Researcher: What surface does this minibinder cover on its target, a DUF7009 family protein from Flavobacteriaceae?

The target sequence: MKVRIKGNSIRMRITKTEVSQFCKTGYIQEETQFINSTFTYALISQADALEMTATFEDNKLIIVLPLGSIEDWENSKKVGFSHSISLTDGKKLSLLVEKDFTCLEDRGEDESENYPNPKLQH

The starting binder: MSIKEALKRLLKLLKKRKSKSDIFINMVYNYVKYLLKKIDKMPKKKLNKMINRIVDGQYEELQEELKDESDRKELKELMKELKKKVQ

Here is the predicted structure of the unmutated complex.
């Protein structure tokens, strides 16, 4: 499982195996160990959830998906889910959860503002 | 025992292990609690699907999370009862 945080934007990408586990159990989690603490990032399903949400408490980043939204997701062509949460000061928190279709060579996406990849320089 | 009674016992078992720091156990606890709240009004097909997630999806990790042998034995009994009722 991969997490990307850029400002008020959080993206989780999960592999085919992780999508299968998440749809089967309602849950997937990973941890990053620091010297004095553990950062946990998780994706859970909730039957009573109406919309996608995110919380950060006690070093745990948790994204919640409504159970009804993920029904049959493993076998569907739906890539993922997105939601924007309005914060109290007019800011927004953007959430994206998607299947990880890792392109090993060329991503074909807009990376024009990134540094060139030394391994892909031709 | 009835599906409702089995779910109530499962909820009690999960409550003993429930903590703010255990994401999986808390998620399963809330799932079972929701199921109990809705069980009397839920269509049979949807009820069976939600129970099968417990029996076929969550059971393996629940076994790993419960360290007490008596709790594991109770979990096994409850899963057997739930599986029988959705057949």
């Amino acid at each position: 499982m991969k997490v990307r945080i850029k400002g008020n934007s959080i993206r989780m990408r999960i592999t085919k195996t992780e999508v299968s586990q998440f749809c089967k159990t309602g849950y997937i989690q990973e941890e990053t160990q620091f010297i004095n603490s553990t950062f946990t990032y998780a994706l859970i399903s909730q039957a009573d959830a109406l919309e996608m949400t995110a919380t950060f408490e006690d070093n745990k980043l948790i994204i919640v998906l409504p159970l009804g939204s993920i029904e049959d997701w493993e076998n569907s062509k739906k890539v993922g889910f997105s939601h924007s949460i309005s914060l109290t000061d007019g800011k927004k928190l953007s959430l994206l959860v998607e299947k990880d279709f890792t392109c090993l060579e060329d991503r074909g996406e807009d990376e024009s503002e990134n540094y060139p990849n030394p391994k892909l320089q031709h | 025992m009835s599906i409702k009674e089995a779910l109530k016992r499962l909820l009690k078992l999960l409550k003993k292990r429930k903590s703010k720091s255990d994401i999986f156990i808390n998620m399963v606890y809330n799932y079972v609690k929701y199921l109990l709240k809705k069980i009397d009004k839920m269509p049979k097909k949807k009820l069976n699907k939600m129970i099968n997630r417990i029996v076929d999806g969550q059971y393996e990790e629940l076994q790993e999370e419960l360290k007490d042998e008596s709790d594991r034995k109770e979990l096994k009994e409850l899963m057997k009862e739930l599986k029988k009722k959705v057949q």

Modeller: It lies across several strands and the neighbouring helix end and loops. Binder helix 2 meets target Y27, A42, K60, I62, A47 and D48, while helix 3 reaches target C23, T25, S45 and E71. Every structure and binding outcome here comes from a prediction model, not from measurement.

Researcher: What does I23F/Y34E do to the starting binder?

Modeller: It is predicted to bind more weakly, so the start remains the incumbent. Both mutations are in helix 2. F23 gains target Q29 and I44 but leaves Y27, while E34 puts a negative charge beside target D48. Repulsion or the bulkier ring could be responsible.

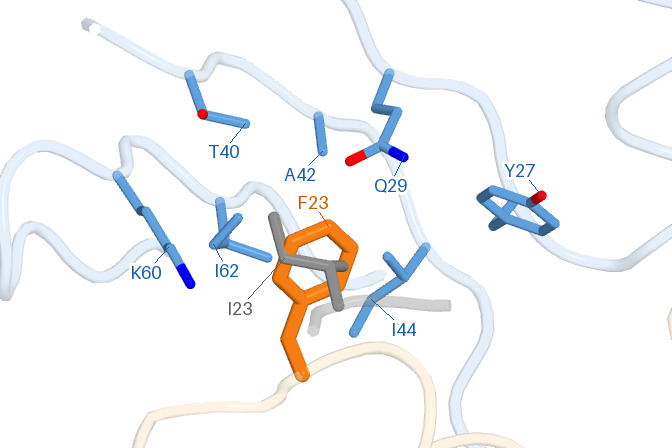
Binder I23F near target Y27, Q29, I44 and I62, with the old side chain gray, the new one orange and target residues blue. Each close-up shows one of several predicted models, with close polar atoms joined by dashes; the description keeps to bonds found in a majority of the models.

Researcher: And L35I/R53Y?

Modeller: Predicted binding is tighter, and this becomes the incumbent. In helix 3, R53 hydrogen-bonded to target S45 and the C23 backbone. Y53 bonds to the C23 and G26 backbone and lays its ring against K24, T25 and L67. Binder E60 also gains a salt bridge to target K24. Position 35 stays off the interface, so tyrosine is the likelier cause, though it isn't isolated.

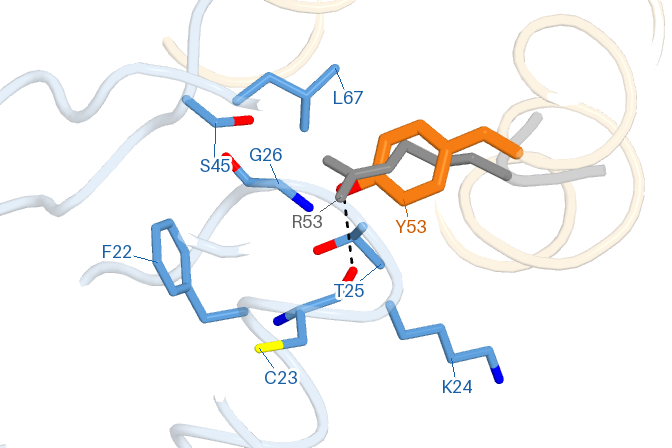
Binder R53Y with target C23, K24, T25, G26, S45 and L67.

Researcher: How about I23F/Y53H?

Modeller: This mutant is predicted to bind far more weakly and is dropped. It has no reliable placement on the target. Histidine may be too short for Y53's backbone bonds, but F23 also replaces the isoleucine resting on target Y27, K60 and I62.

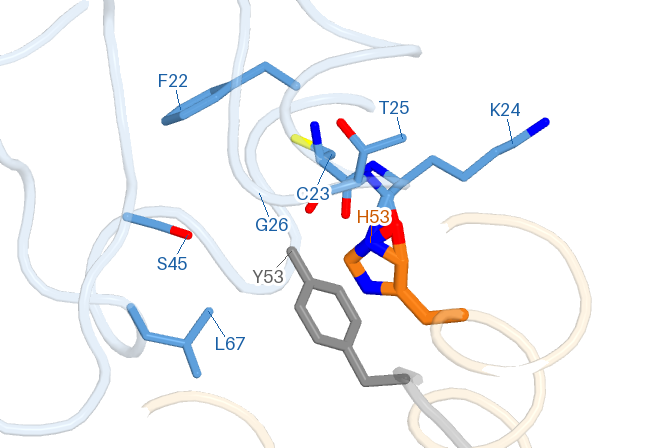
Binder Y53H with target C23, T25, G26 and L67.

Researcher: What about I23Y alone?

Modeller: Much weaker binding is predicted, so I23 stays. This mutation by itself leaves the binding arrangement uncertain. The spot between target Y27, K60 and I62 probably suits a compact hydrocarbon better than a large ring with a hydroxyl.

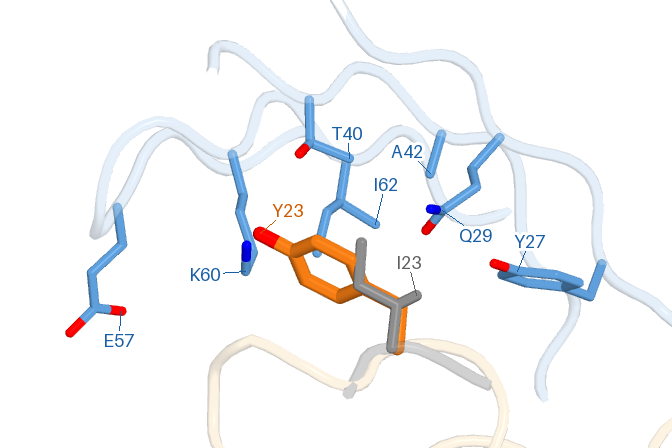
Binder I23Y, overlaid on the incumbent's pose, with target Y27, K60 and I62.

Researcher: And K20H/I23L?

Modeller: The pair is predicted to bind far more weakly and is set aside. No dependable complex emerges. Loop residue K20 only grazed target E57, D58 and K60, although its charge may complement those acids. Leucine branches differently from isoleucine and may fit less well. Either could matter.

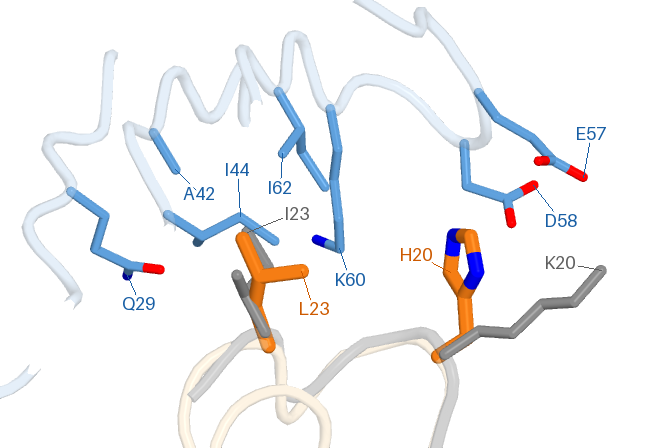
Binder K20H/I23L, overlaid on the incumbent's pose, with target E57, D58, K60 and I62.

Researcher: What does E65H do?

Modeller: It is predicted to bind more tightly and takes over as incumbent. E65, in helix 3, had no lasting contact, whereas histidine rests against target Y27. Contact between the rings plausibly supplies the gain.

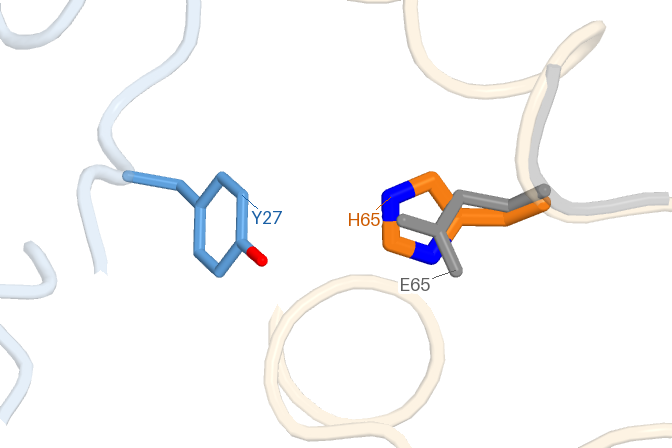
Binder E65H beside target Y27.

Researcher: How does Y34F/L75V fare?

Modeller: Predicted binding is essentially unchanged, and the incumbent stands. F34 covers target A47 and D48 as tyrosine did, so the hydroxyl looks dispensable. Position 75, in helix 4, is off the interface with either residue.

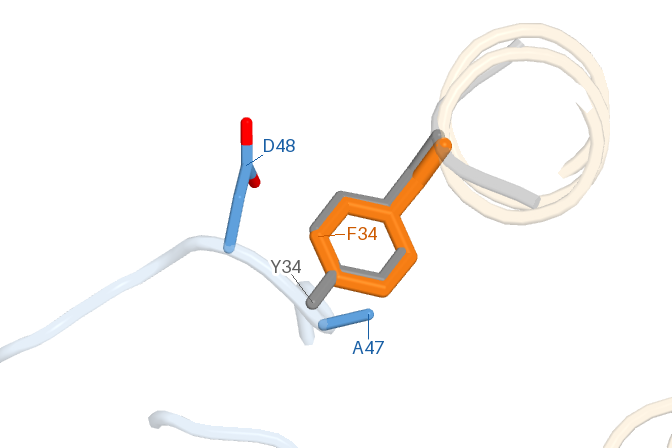
Binder Y34F with target A47 and D48.

Researcher: And S21V/Y31I/Q58R/E61V?

Modeller: That mutant is predicted to bind much more weakly and is discarded. Binder Y31, in helix 2, lay against target A47 and L67, but I31 merely brushes Q46. V61 gives up target Y27, and loop position 21 stays marginal. R58 keeps glutamine's hold on target T25 and adds a bond to S45, yet binder Y53 loses C23, K24 and T25. The combined losses seem to outweigh the new bond.

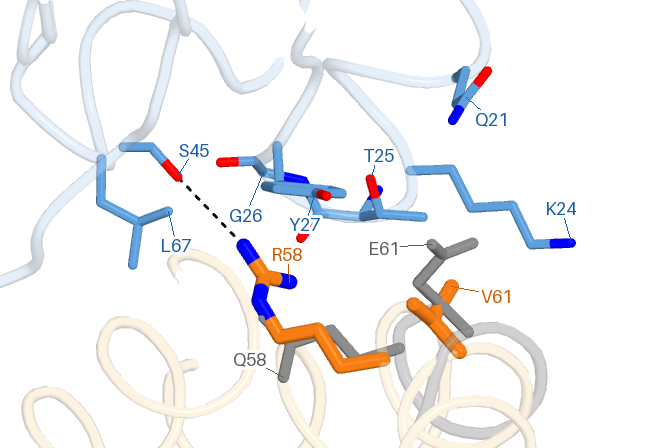
Binder Q58R/E61V with target T25, Y27 and S45.

Researcher: What happens with M27S?

Modeller: The prediction hardly moves, so the incumbent is kept. Methionine, in helix 2, touched target G26, Y27 and I44, and serine lets go of them. Binder F24 picks up target T25, which may compensate.

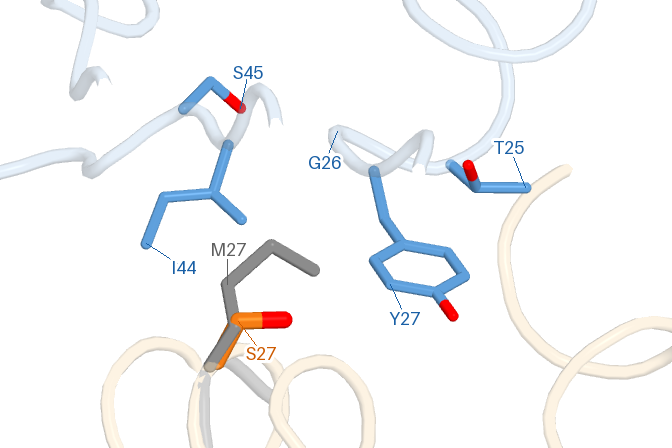
Binder M27S with target G26, Y27 and I44.

Researcher: And L11Y/M27V/Y34F/N48Y?

Modeller: This one is predicted to bind more tightly, making it the incumbent. V27 retains only target I44, and F34 keeps A47 and D48. Binder F24 gains target T25, while binder Y31 leaves target A47. Positions 11 and 48, in helices 1 and 3, stay off the interface. The contacts don't clearly explain the gain, and no single mutation can claim it.

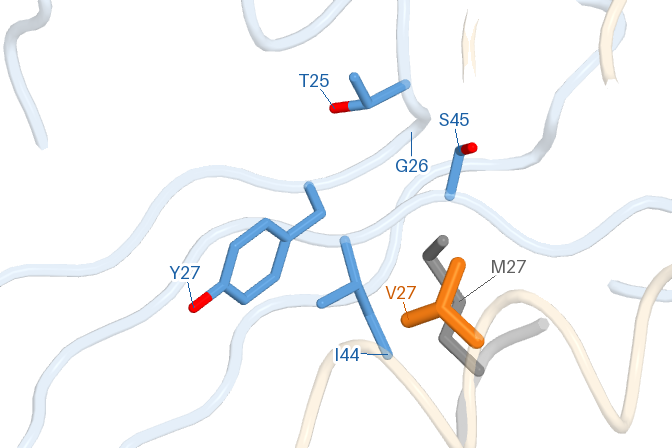
Binder M27V with target T25, G26, Y27 and I44.

Researcher: What about Q58M?

Modeller: It is predicted to bind about as well, and Q58 stays. Methionine still leans on target T25 but loses the hydrogen bond to its backbone, suggesting that the bond is optional.

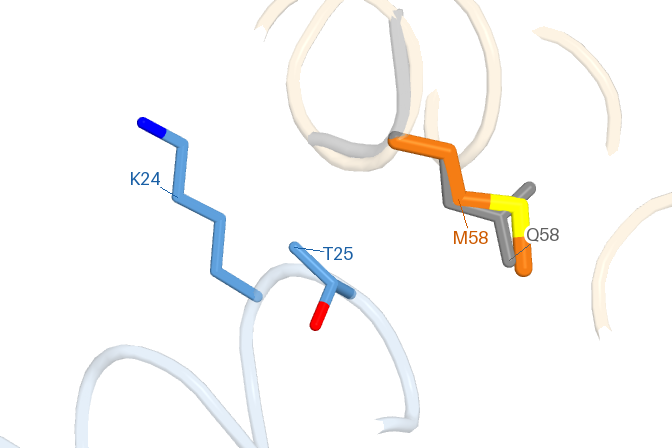
Binder Q58M with target K24 and T25.

Researcher: How about K20L/I23R/Y53R/E60M?

Modeller: Far weaker binding is predicted, and the incumbent holds. The model cannot place this mutant convincingly. Arginine at 23 would bring positive charge to a largely nonpolar spot beside target K60. Binder Y53's ring, E60's salt bridge and K20's charge also go, so the cause can't be singled out.

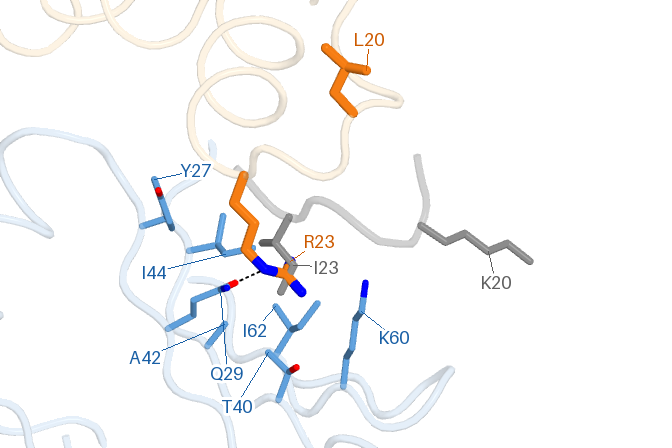
Binder K20L/I23R with target Y27, K60 and I62.

Researcher: And K20F/H65Y?

Modeller: It is predicted to bind far more weakly, so neither mutation is kept. Its position on the target is unresolved. F20 removes a positive charge near target D58, and Y65 may be too large for histidine's place against target Y27.

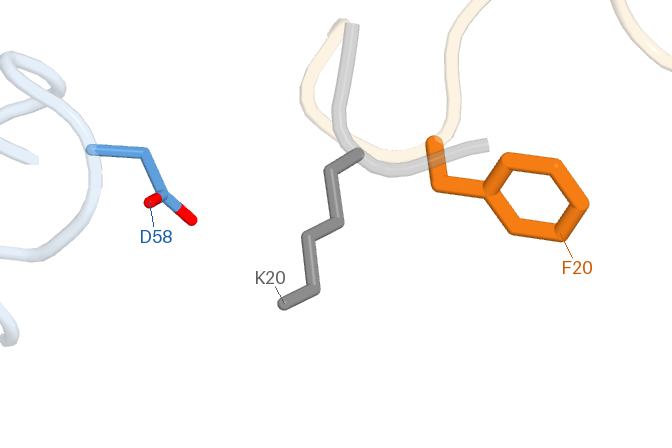
Binder K20F, overlaid on the incumbent's pose, near target D58.

Researcher: What does E60L do?

Modeller: Predicted affinity stays about level, leaving the incumbent in place. This helix 3 mutation removes the salt bridge to target K24, and leucine finds no replacement contact. The bridge seems to contribute little, as is common where water competes for the charges.

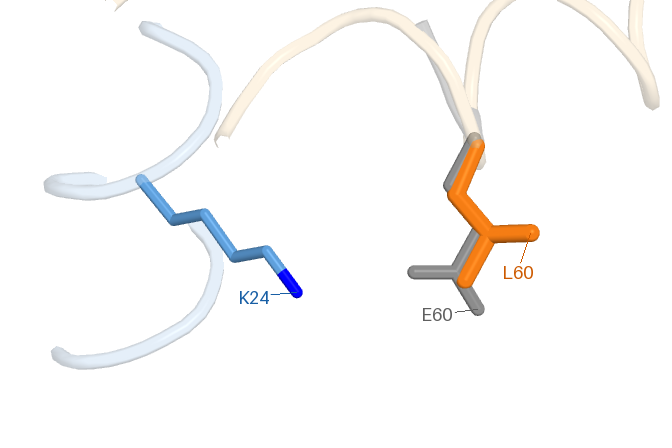
Binder E60L beside target K24.

Researcher: And Y31V?

Modeller: The mutant is predicted to bind much more weakly, so Y31 is retained. Tyrosine reached target L67, and with valine no trustworthy complex forms. A short, branched side chain probably can't span that gap, consistent with I31 losing L67 earlier.

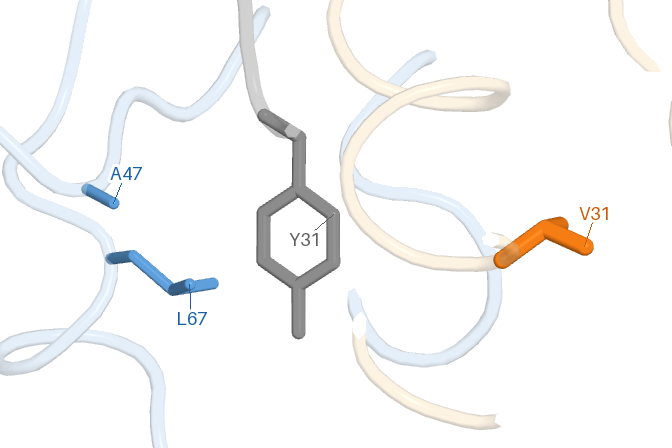
Binder Y31V, overlaid on the incumbent's pose, with target A47 and L67.

Researcher: How does Y53Q/G57K fare?

Modeller: Predicted binding is far weaker, and the incumbent stays. Q53 bonds to the target K24 backbone but gives up tyrosine's bonds to C23 and G26 and its ring contacts. K57, replacing a helix 3 glycine that skimmed target K24 and T25, presses against K24. Binder H65 loses target Y27. New contacts, including a salt bridge from binder K20 to target D58, apparently don't compensate.

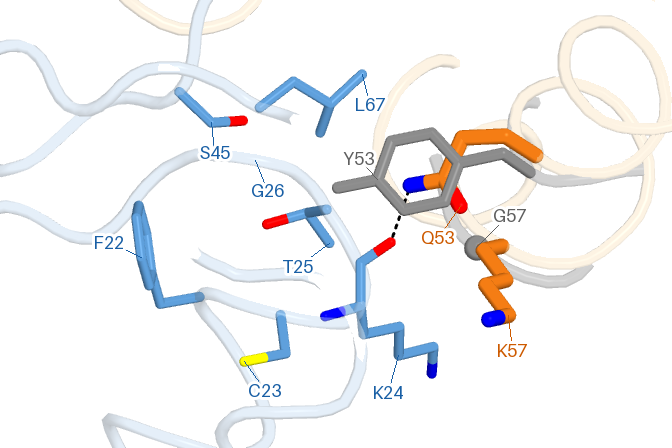
Binder Y53Q/G57K with target C23, K24, T25, G26 and L67.

Researcher: And F24I/F34M/M50Y/H65L?

Modeller: It is predicted to bind far more weakly and is not adopted. No credible arrangement is found. Binder F24 loses its ring against target T25 and Y27, as does H65 against Y27 and F34 against A47 and D48. Binder Y50 adds bulk where methionine grazed target A47. Losing the rings is a plausible cause, but the effects aren't separable.

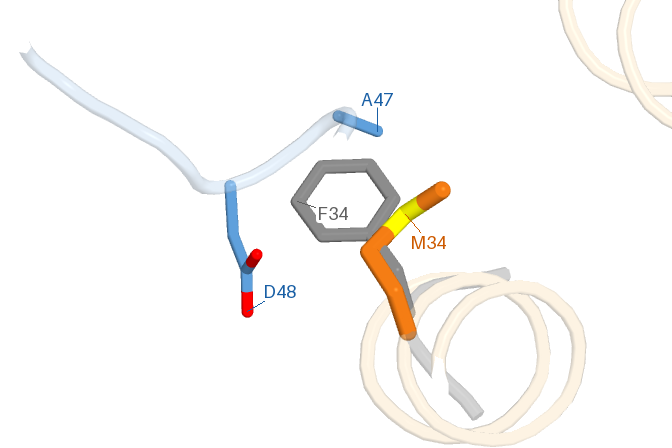
Binder F34M with target A47 and D48.

Researcher: Which design is best overall?

Modeller: The one carrying L11Y/M27V/Y34F/L35I/N48Y/R53Y/E65H. It is predicted to bind far more tightly than the start, with a confidently modelled interface.

Its sequence: MSIKEALKRLYKLLKKRKSKSDIFINVVYNYVKFILKKIDKMPKKKLYKMINYIVDGQYEELQEHLKDESDRKELKELMKELKKKVQ

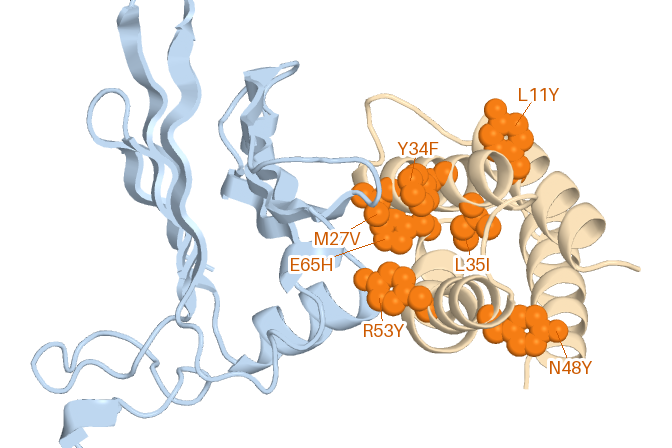
The whole final complex, with the target pale blue, the binder pale orange and side chains that differ from the start as orange spheres.

Researcher: So what does this target want from a binder?

Modeller: The predictions favor isoleucine at binder position 23 against target Y27, K60 and I62, tyrosine at 31 reaching target L67, and histidine at 65 against target Y27. They also favor tyrosine at 53, combining ring contact with bonds to the target C23 and G26 backbone, though that evidence comes from combined mutations.

Binder F24 and a ring at 34, either tyrosine or phenylalanine, round out the contact surface. Position 27 tolerates small residues, and the polar bonds from 58 and 60 each appear expendable.

The clearest things to avoid are tyrosine at 23 and valine at 31. Less certainly, the predictions disfavor other replacements for binder I23 or Y53, removing binder K20, and placing an acid beside target D48.